Researcher: This site on the copper chaperone PCu(A)C from Simiduia mixes exposed methionines and prolines with charged side chains. A binder has to cover the greasy patches without stranding polar groups away from water.

The target sequence is: MILRSGLLLGLLWSSWLSAEMLVSDAWARESVPGTNTSALFATIENTERKATQLVAVVVDGVDKAELHAHNEEGGMMRMRRVTGVSVAGRSSVTLAPGGYHVMLFQLRQPLKAGTELPVEFKFSNGEKVKAVARVLSPADAMPHHNH

The starting minibinder, 77 residues long, is: EEEEEDEEELEYQIDNAGYDLDGEPLTPEEKEKFKKLLKLSFKKYGGLNKEVLKELMTIYFAYLEKEREERKKKKKQ

Modelled complex:
């Protein structure tokens, strides 16, 4: 008689873990020579049913982090600041060179390859996801899902 | 396999890269600064594959756009 009540509680606990925003493969380009400017990339997964937006990125030592879109239109590079990056429900978006990315302007210290950069991704639904971005040089391979 | 073709492509990319729908083309001074910055990257890293070069160009364009915004804010004051 008593054992049945404990089983019901266990099932309820499992159900609250089913939806969240996830960030993987975060990396940043070491500061480009002659500037205190870098770019940050990552893969963002929305495991929830409702679409949400990435609306801010917070990085220690960076006063201005901006979301940017890059596309080519008529053979021309086009870049613009955006207020958010939409992530559809049950879907993912990769922030990558030539697409959506995060610009890090006015770094107080240049990013150096081989270091790590703590990052917080803020979403329109109020979620905040912390990640650690690896800082890479142009000679390093971009992070992939492989080994 | 000389770098003359790569330099010609780089000049084309710089001359034809545009800021967004609201942006203006790079001024001659901005283009010269862009070339100087790219030369610093070539000096530091040597040859770069085209994917990395496009990434670095994107970052440098964004830097120049930010500088232009700051100049325009000062002129409005």
């Amino acid at each position: 008689m008593i054992l049945r009540s404990g089983l019901l509680l266990g099932l309820l606990w499992s159900s609250w873990l089913s939806a969240e925003m996830l960030v993987s493969d975060a990396w940043a380009r070491e500061s480009v020579p002659g500037t205190n400017t870098s770019a940050l990339f990552a893969t963002i997964e929305n495991t929830e049913r409702k679409a949400t937006q990435l609306v801010a990125v917070v990085v220690d030592g960076v006063d201005k982090a901006e979301l940017h879109a890059h596309n080519e239109e008529g053979g021309m590079m086009r870049m613009r600041r955006v207020t958010g990056v939409s992530v559809a429900g049950r879907s993912s978006v990769t922030l990558a060179p030539g697409g959506y990315h995060v610009m890090l302007f006015q770094l107080r210290q240049p990013l150096k390859a081989g270091t790590e950069l703590p990052v917080e991704f803020k979403f329109s639904n109020g979620e905040k996801v912390k990640a650690v971005a690896r800082v890479l040089s142009p000679a390093d391979a971009m992070p992939h899902h492989n080994h | 396999e000389e770098e003359e073709e790569d330099e010609e492509e780089l000049e084309y990319q710089i001359d034809n890269a545009g800021y967004d729908l609201d942006g203006e083309p790079l001024t001659p001074e901005e283009k010269e600064k862009f070339k100087k910055l790219l030369k610093l990257s070539f000096k530091k890293y040597g040859g770069l594959n085209k994917e990395v070069l496009k990434e670095l160009m994107t970052i440098y364009f964004a830097y120049l756009e930010k500088e232009r915004e700051e100049r325009k804010k000062k002129k409005k004051q």

Modeller: Every structure and outcome here comes from computational prediction of the interface, with nothing measured. Initially, binder helix 3 lies across the target's sheet, helix 2 meets the loop around target P33, and a short binder strand pairs with target M79.

Researcher: How does the binder candidate G18S+S41A+V52L+E70K rank against the start?

Modeller: Far below it in predicted binding. L52 keeps helix 3's contact with target P138, but E70K removes a salt bridge to target K64, plausibly replacing attraction with repulsion. The binder also shifts, and helix 2 loses contacts along target P33 to T35.

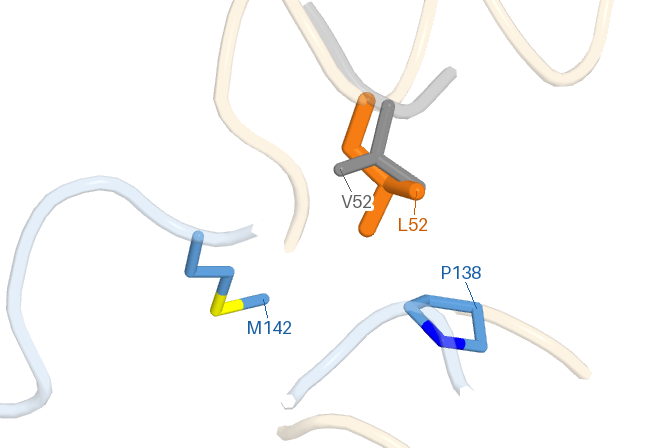
V52L beside target P138 and M142, with the old side chain gray, the new one orange and target residues blue. In every panel, a dashed line is a polar contact in that particular model; a bond that most other predictions lack is treated as absent in the text.

Researcher: Does Q13W+A17Y+D20Q+Y60M make a weaker binder?

Modeller: No, it is predicted to be about equivalent, so the start stays. Methionine at binder position 60 still touches target V32 but cannot supply tyrosine's hydrogen bond to the target P33 backbone. Binder Y17 gains one to the target G74 backbone, which may compensate.

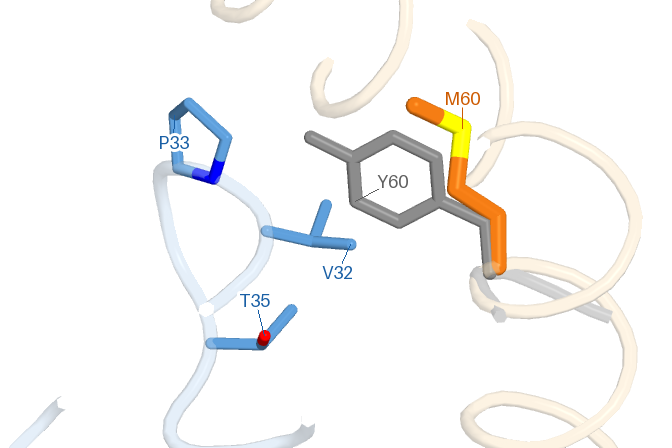
Y60M with target V32, P33 and T35.

Researcher: Is binding increased, decreased or unchanged by L21M+L37Y+S41Q+L56E?

Modeller: Predicted binding is sharply decreased, and there is no reliable placement to read contacts from. Larger side chains on helix 2 might crowd the target's P33 loop, while L56E might bring charge too near nonpolar target V32.

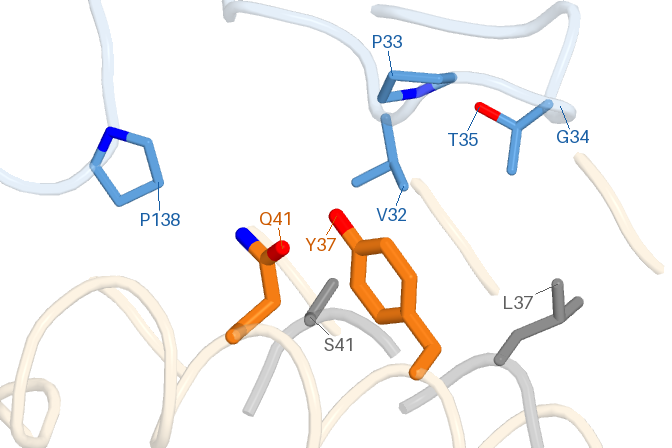
L37Y+S41Q with target V32 to T35 and P138.

Researcher: Where does Q13A+L40M+L48I+V52N rank?

Modeller: Below the start, as modelled. Binder M40 in helix 2 reaches target G34 as well as P33, and binder N52 adds a hydrogen bond to the target P138 backbone. These apparent gains leave the decline unexplained.

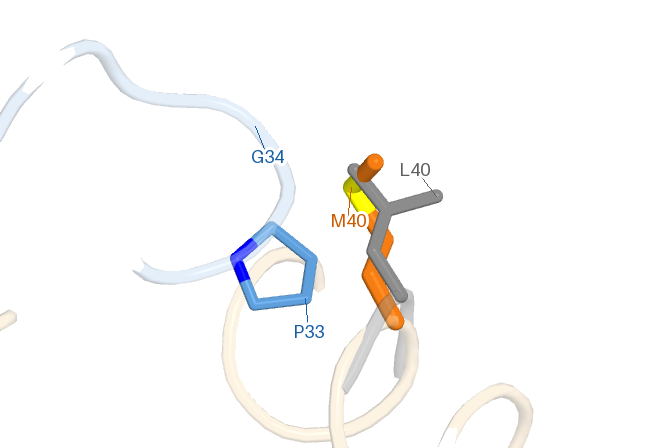
L40M beside target P33 and G34.

Researcher: Is binding weaker with D20Y+L48M+F61A+A62G?

Modeller: It is computed to be much the same, so these edits are left behind. Binder Y20 pairs its backbone with target M77 as well as M79 and rests against target M76 and R78. Losing the methyl of binder A62 loosens contact with target M103 and F105, perhaps offsetting that.

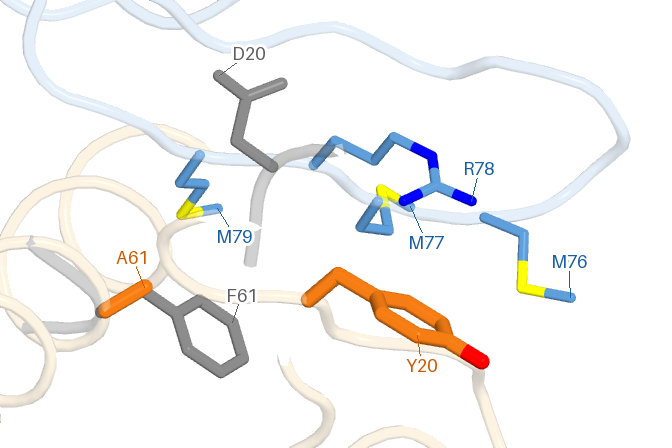
D20Y+F61A by target M76 to M79, with the old binder overlaid on the new pose.

Researcher: How would you classify the effect of N16M+Y45M+V52F+E55V?

Modeller: As a large predicted decrease, with no dependable pose. In the start, binder Y45 in helix 2 hydrogen-bonds to target E30, and binder E55 in helix 3 forms a salt bridge with target R29. Neither nonpolar replacement can do the same job.

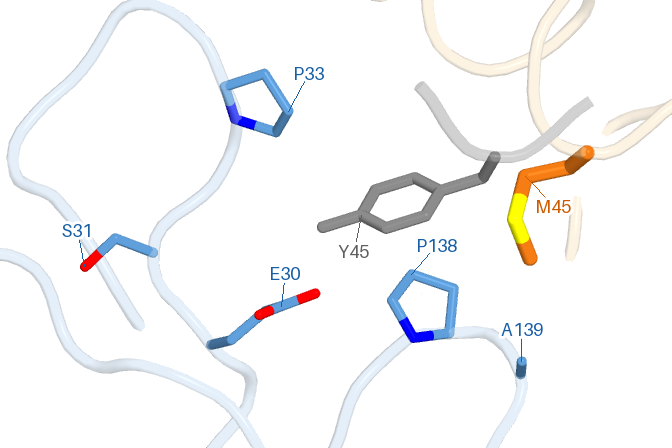
Y45M overlaid on the earlier pose, near target E30, P33 and P138.

Researcher: How does L37I+Y45F+V52L+A62L compare with the start?

Modeller: It ranks far below in the predictions, and its placement is uncertain. Y45F keeps the ring but removes the hydroxyl that can bond to target E30. A62L adds bulk facing target M103 and F105. Either could contribute.

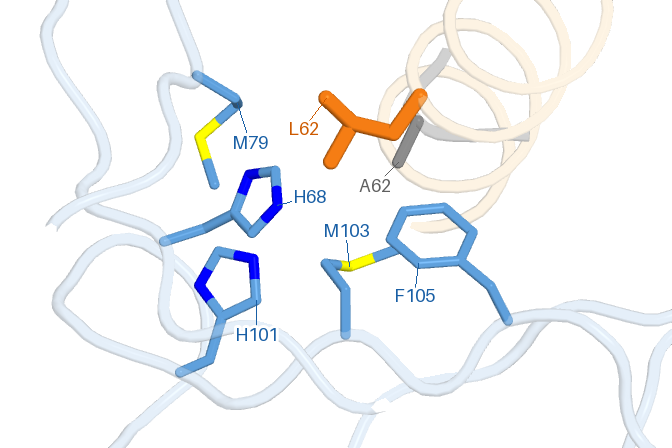
A62L among target H68, M79, H101, M103 and F105.

Researcher: Would Y45V+E55K+Y60F+A62I weaken binding?

Modeller: Yes, it is predicted to be much weaker, with no trustworthy arrangement of the complex. Both edited tyrosines lose their hydrogen-bonding groups, and E55K would put a positive charge beside target R29, where repulsion is likely.

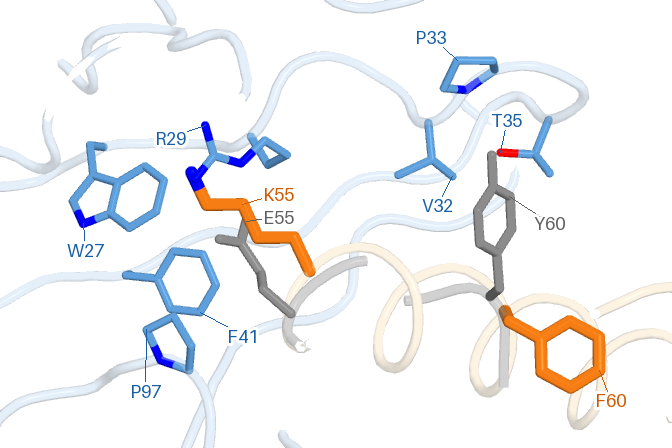
E55K+Y60F overlaid on the earlier pose, near target R29, V32, P33 and P97.

Researcher: Which way, if any, does L37M+K44E+E55D+M57F move binding?

Modeller: Steeply down, by prediction. Binder D55 keeps the salt bridge to target R29, but this shorter acid no longer reaches target F41. Binder F57 still meets target M77. Unedited binder Y60 loses its hold on target P33 and T35, so the cost may be spread out.

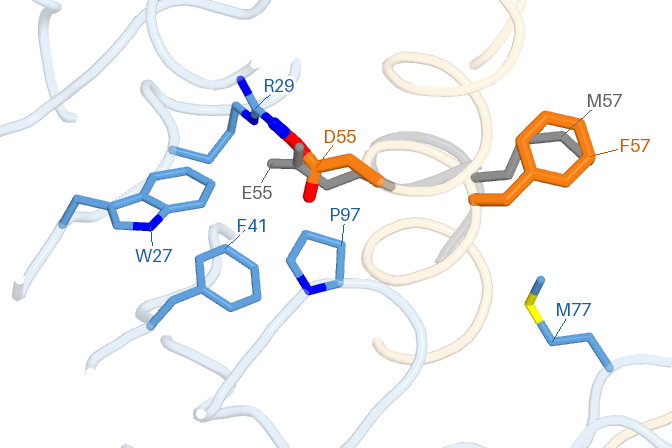
E55D+M57F with target R29, F41, M77 and P97.

Researcher: How should V52Q+T58I+F61L+E65Y be ranked?

Modeller: Above the start in predicted binding, making it the best design so far, and all four helix 3 edits carry forward. Binder Q52 hydrogen-bonds to the target P138 backbone. Binder I58 sits against target H70 and P97, where threonine only skimmed the surface, and binder L61 meets target M77. Binder Y65 covers target H68 and M79, whereas glutamate had no lasting partner. The binder strand also gains backbone bonds. Fuller nonpolar coverage probably helps, though no edit can be credited alone.

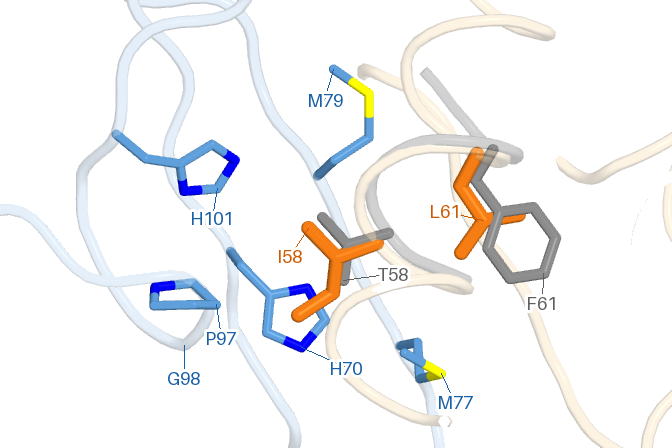
T58I+F61L with target H70, M77, M79 and P97.

Researcher: Does Y19R+L37I+E55S+E70V weaken that design?

Modeller: Yes, its expected binding is far weaker. Binder S55 hydrogen-bonds to target R29 but cannot balance its charge. On the strand, Y19R gives up packing against target M77, and binder D20 loses its backbone bond to that residue.

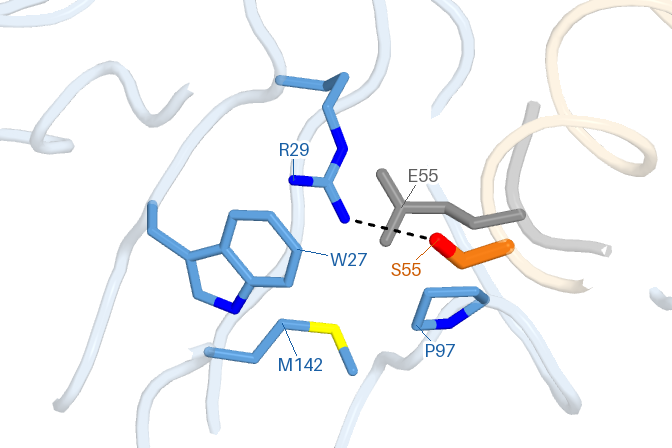
E55S near target W27, R29 and P97.

Researcher: Does L21M+Q52V+I58T+A62G raise binding, lower it or leave it unchanged?

Modeller: It lowers predicted binding. The two reversions surrender the hydrogen bond to target P138 and isoleucine's contacts with target H70 and P97. That suggests those contacts are useful, although binder M21 and G62 also pack more loosely than the residues they replace.

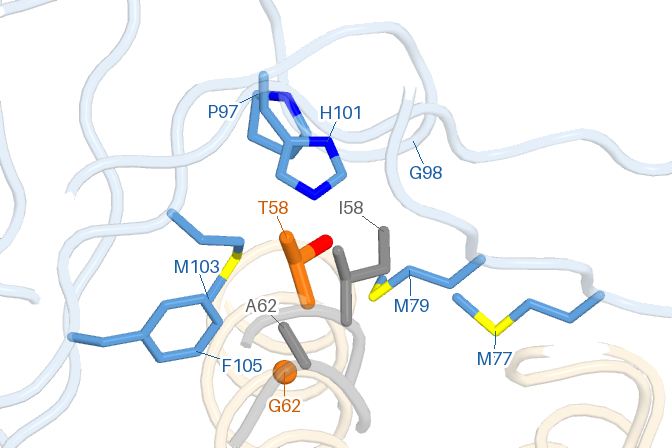
I58T+A62G with target P97, H101, M103 and F105.

Researcher: Where does G18P+Q52N+K54E+I59F stand against the best design so far?

Modeller: Far below, as computed. K54E reverses a charge on helix 3 and breaks the salt bridge to target E72. Binder F59 gains target F41 and P97 but leaves target M103. Its bulk may disturb the helix, since binder Y60 and Y63 both lose loop contacts.

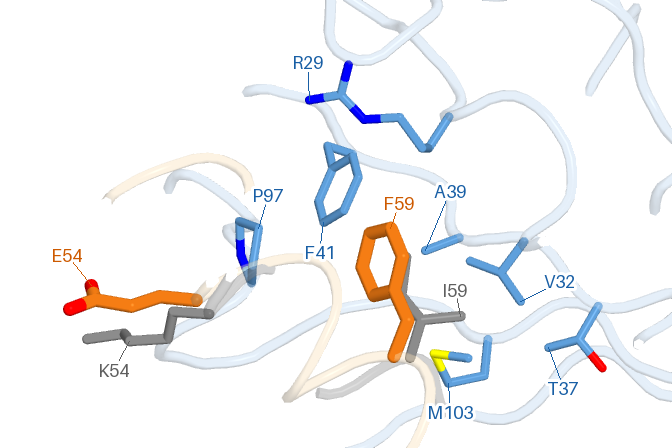
I59F+K54E with target R29, V32, F41, P97 and M103.

Researcher: Is the D20H+S41N+Y45R+Y60R candidate a weaker binder?

Modeller: Yes, far weaker in the model. Binder H20 preserves the strand's backbone bonds, so the arginines are likelier causes. Replacing the tyrosines removes their packing against target P33 and their hydrogen bonds to target E30 and the P33 backbone.

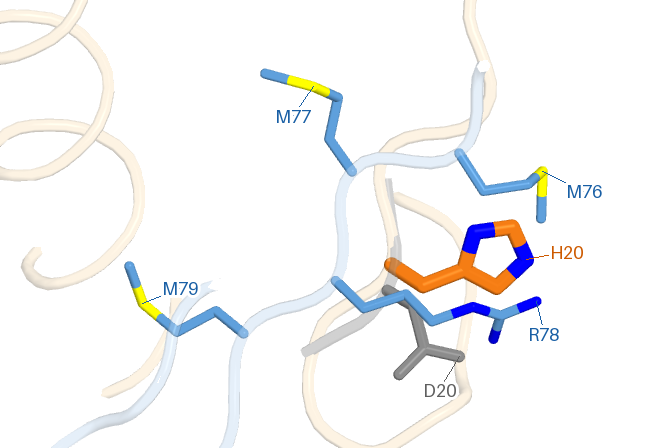
D20H alongside target M76 to M79.

Researcher: How do you classify K54D+A62L+Y63L+K66R?

Modeller: As a large decrease in predicted binding. Binder R66 retains the salt bridge to target E66, but binder D54 loses the one to target E72. Binder L62 reaches target H68, M79 and H101, yet binder G18 loses its backbone bond to target M77. Extra bulk may unsettle the fit elsewhere.

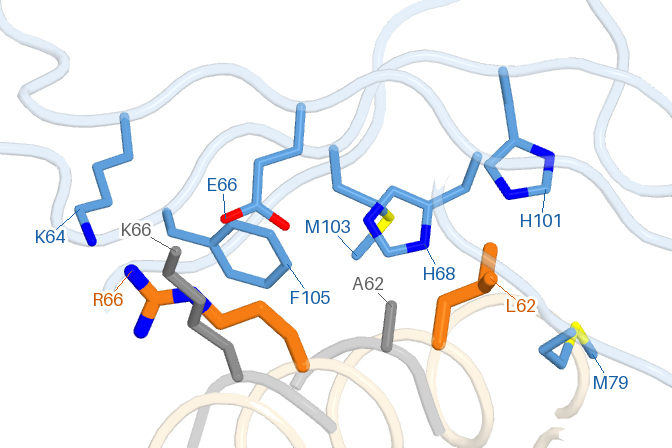
A62L+K66R with target K64, E66, H68, M103 and F105.

Researcher: What rank does G18W+D20V+Q52F+K66L take?

Modeller: Roughly level in predicted binding, so the best design so far stays. Binder W18 and V20 keep the strand paired and both touch target M76. Binder F52 trades a hydrogen bond for packing on target R29, V32 and P138. Salt bridges to target E66 and E72 disappear, possibly cancelling the added packing.

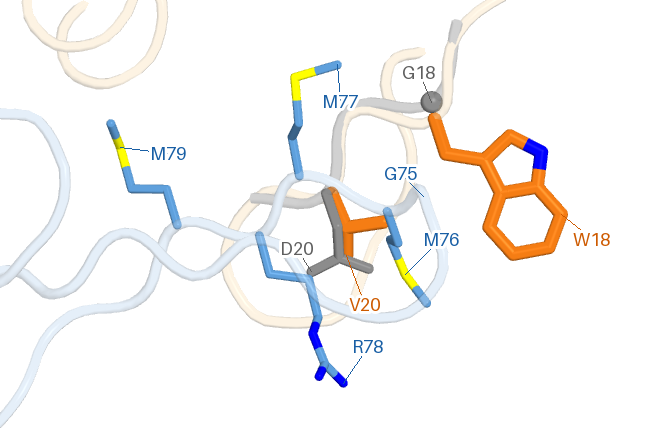
D20V+G18W along target G75 to M79.

Researcher: Does A17H+G18V+L56Q+A62G make binding weaker?

Modeller: It is predicted to be stronger, in fact, and these edits are kept. Binder H17, in the loop before the strand, settles against target G75. Binder V18 adds contact with target M76 while keeping its backbone bond to target M77, and valine generally suits strands better than glycine. Binder Q56 and G62 only graze the target, so the gain plausibly comes from the strand region, though no candidate isolates it.

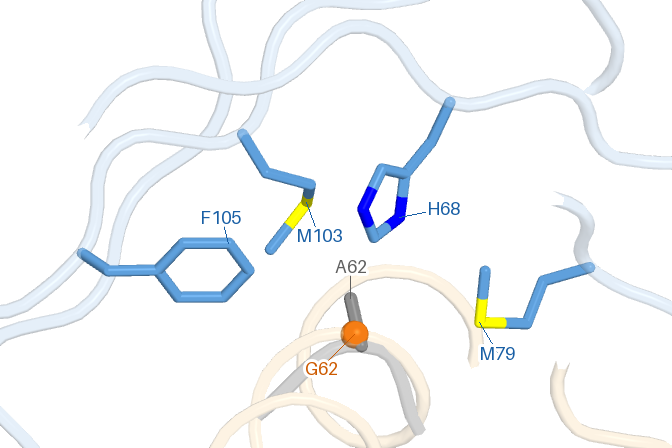
A62G facing target H68, M79, M103 and F105.

Researcher: Which design is best overall?

Modeller: That one, with predicted binding far above the start. It carries A17H+G18V+V52Q+L56Q+T58I+F61L+A62G+E65Y, and its interface is modelled with confidence.

Its sequence is: EEEEEDEEELEYQIDNHVYDLDGEPLTPEEKEKFKKLLKLSFKKYGGLNKEQLKEQMIIYLGYLYKEREERKKKKKQ

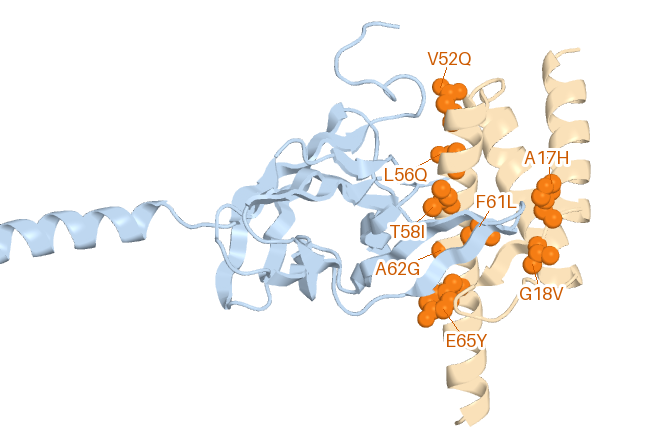
The whole final complex, with the target pale blue, the binder pale orange and side chains that differ from the start as orange spheres.

Researcher: What does this target want from a binder?

Modeller: The predictions favor a binder strand, around positions 18 to 22, whose backbone pairs with target M77 and M79. That pairing survives several different side chains, and valine at binder 18 also covers target M76.

Along helix 3, they favor aliphatic side chains at binder 58, 59 and 61 against the target's sheet, with tyrosine at binder 65 over target H68 and M79. Binder 62 does best small, as alanine or glycine. Around the target's prolines, they favor groups that both pack and hydrogen-bond: binder Y45, Q52 and Y60, although candidates carrying binder F52 or M60 hold level. The preferred charge pairs are binder E55 with target R29, binder K54 with target E72, and binder E70 with target K64.

They disfavor replacing binder L37, S41, Y45, E55 or E70, making binder 54 acidic, or enlarging binder 62. Every candidate doing so falls far behind, though always with other edits present, so each warning is an inference.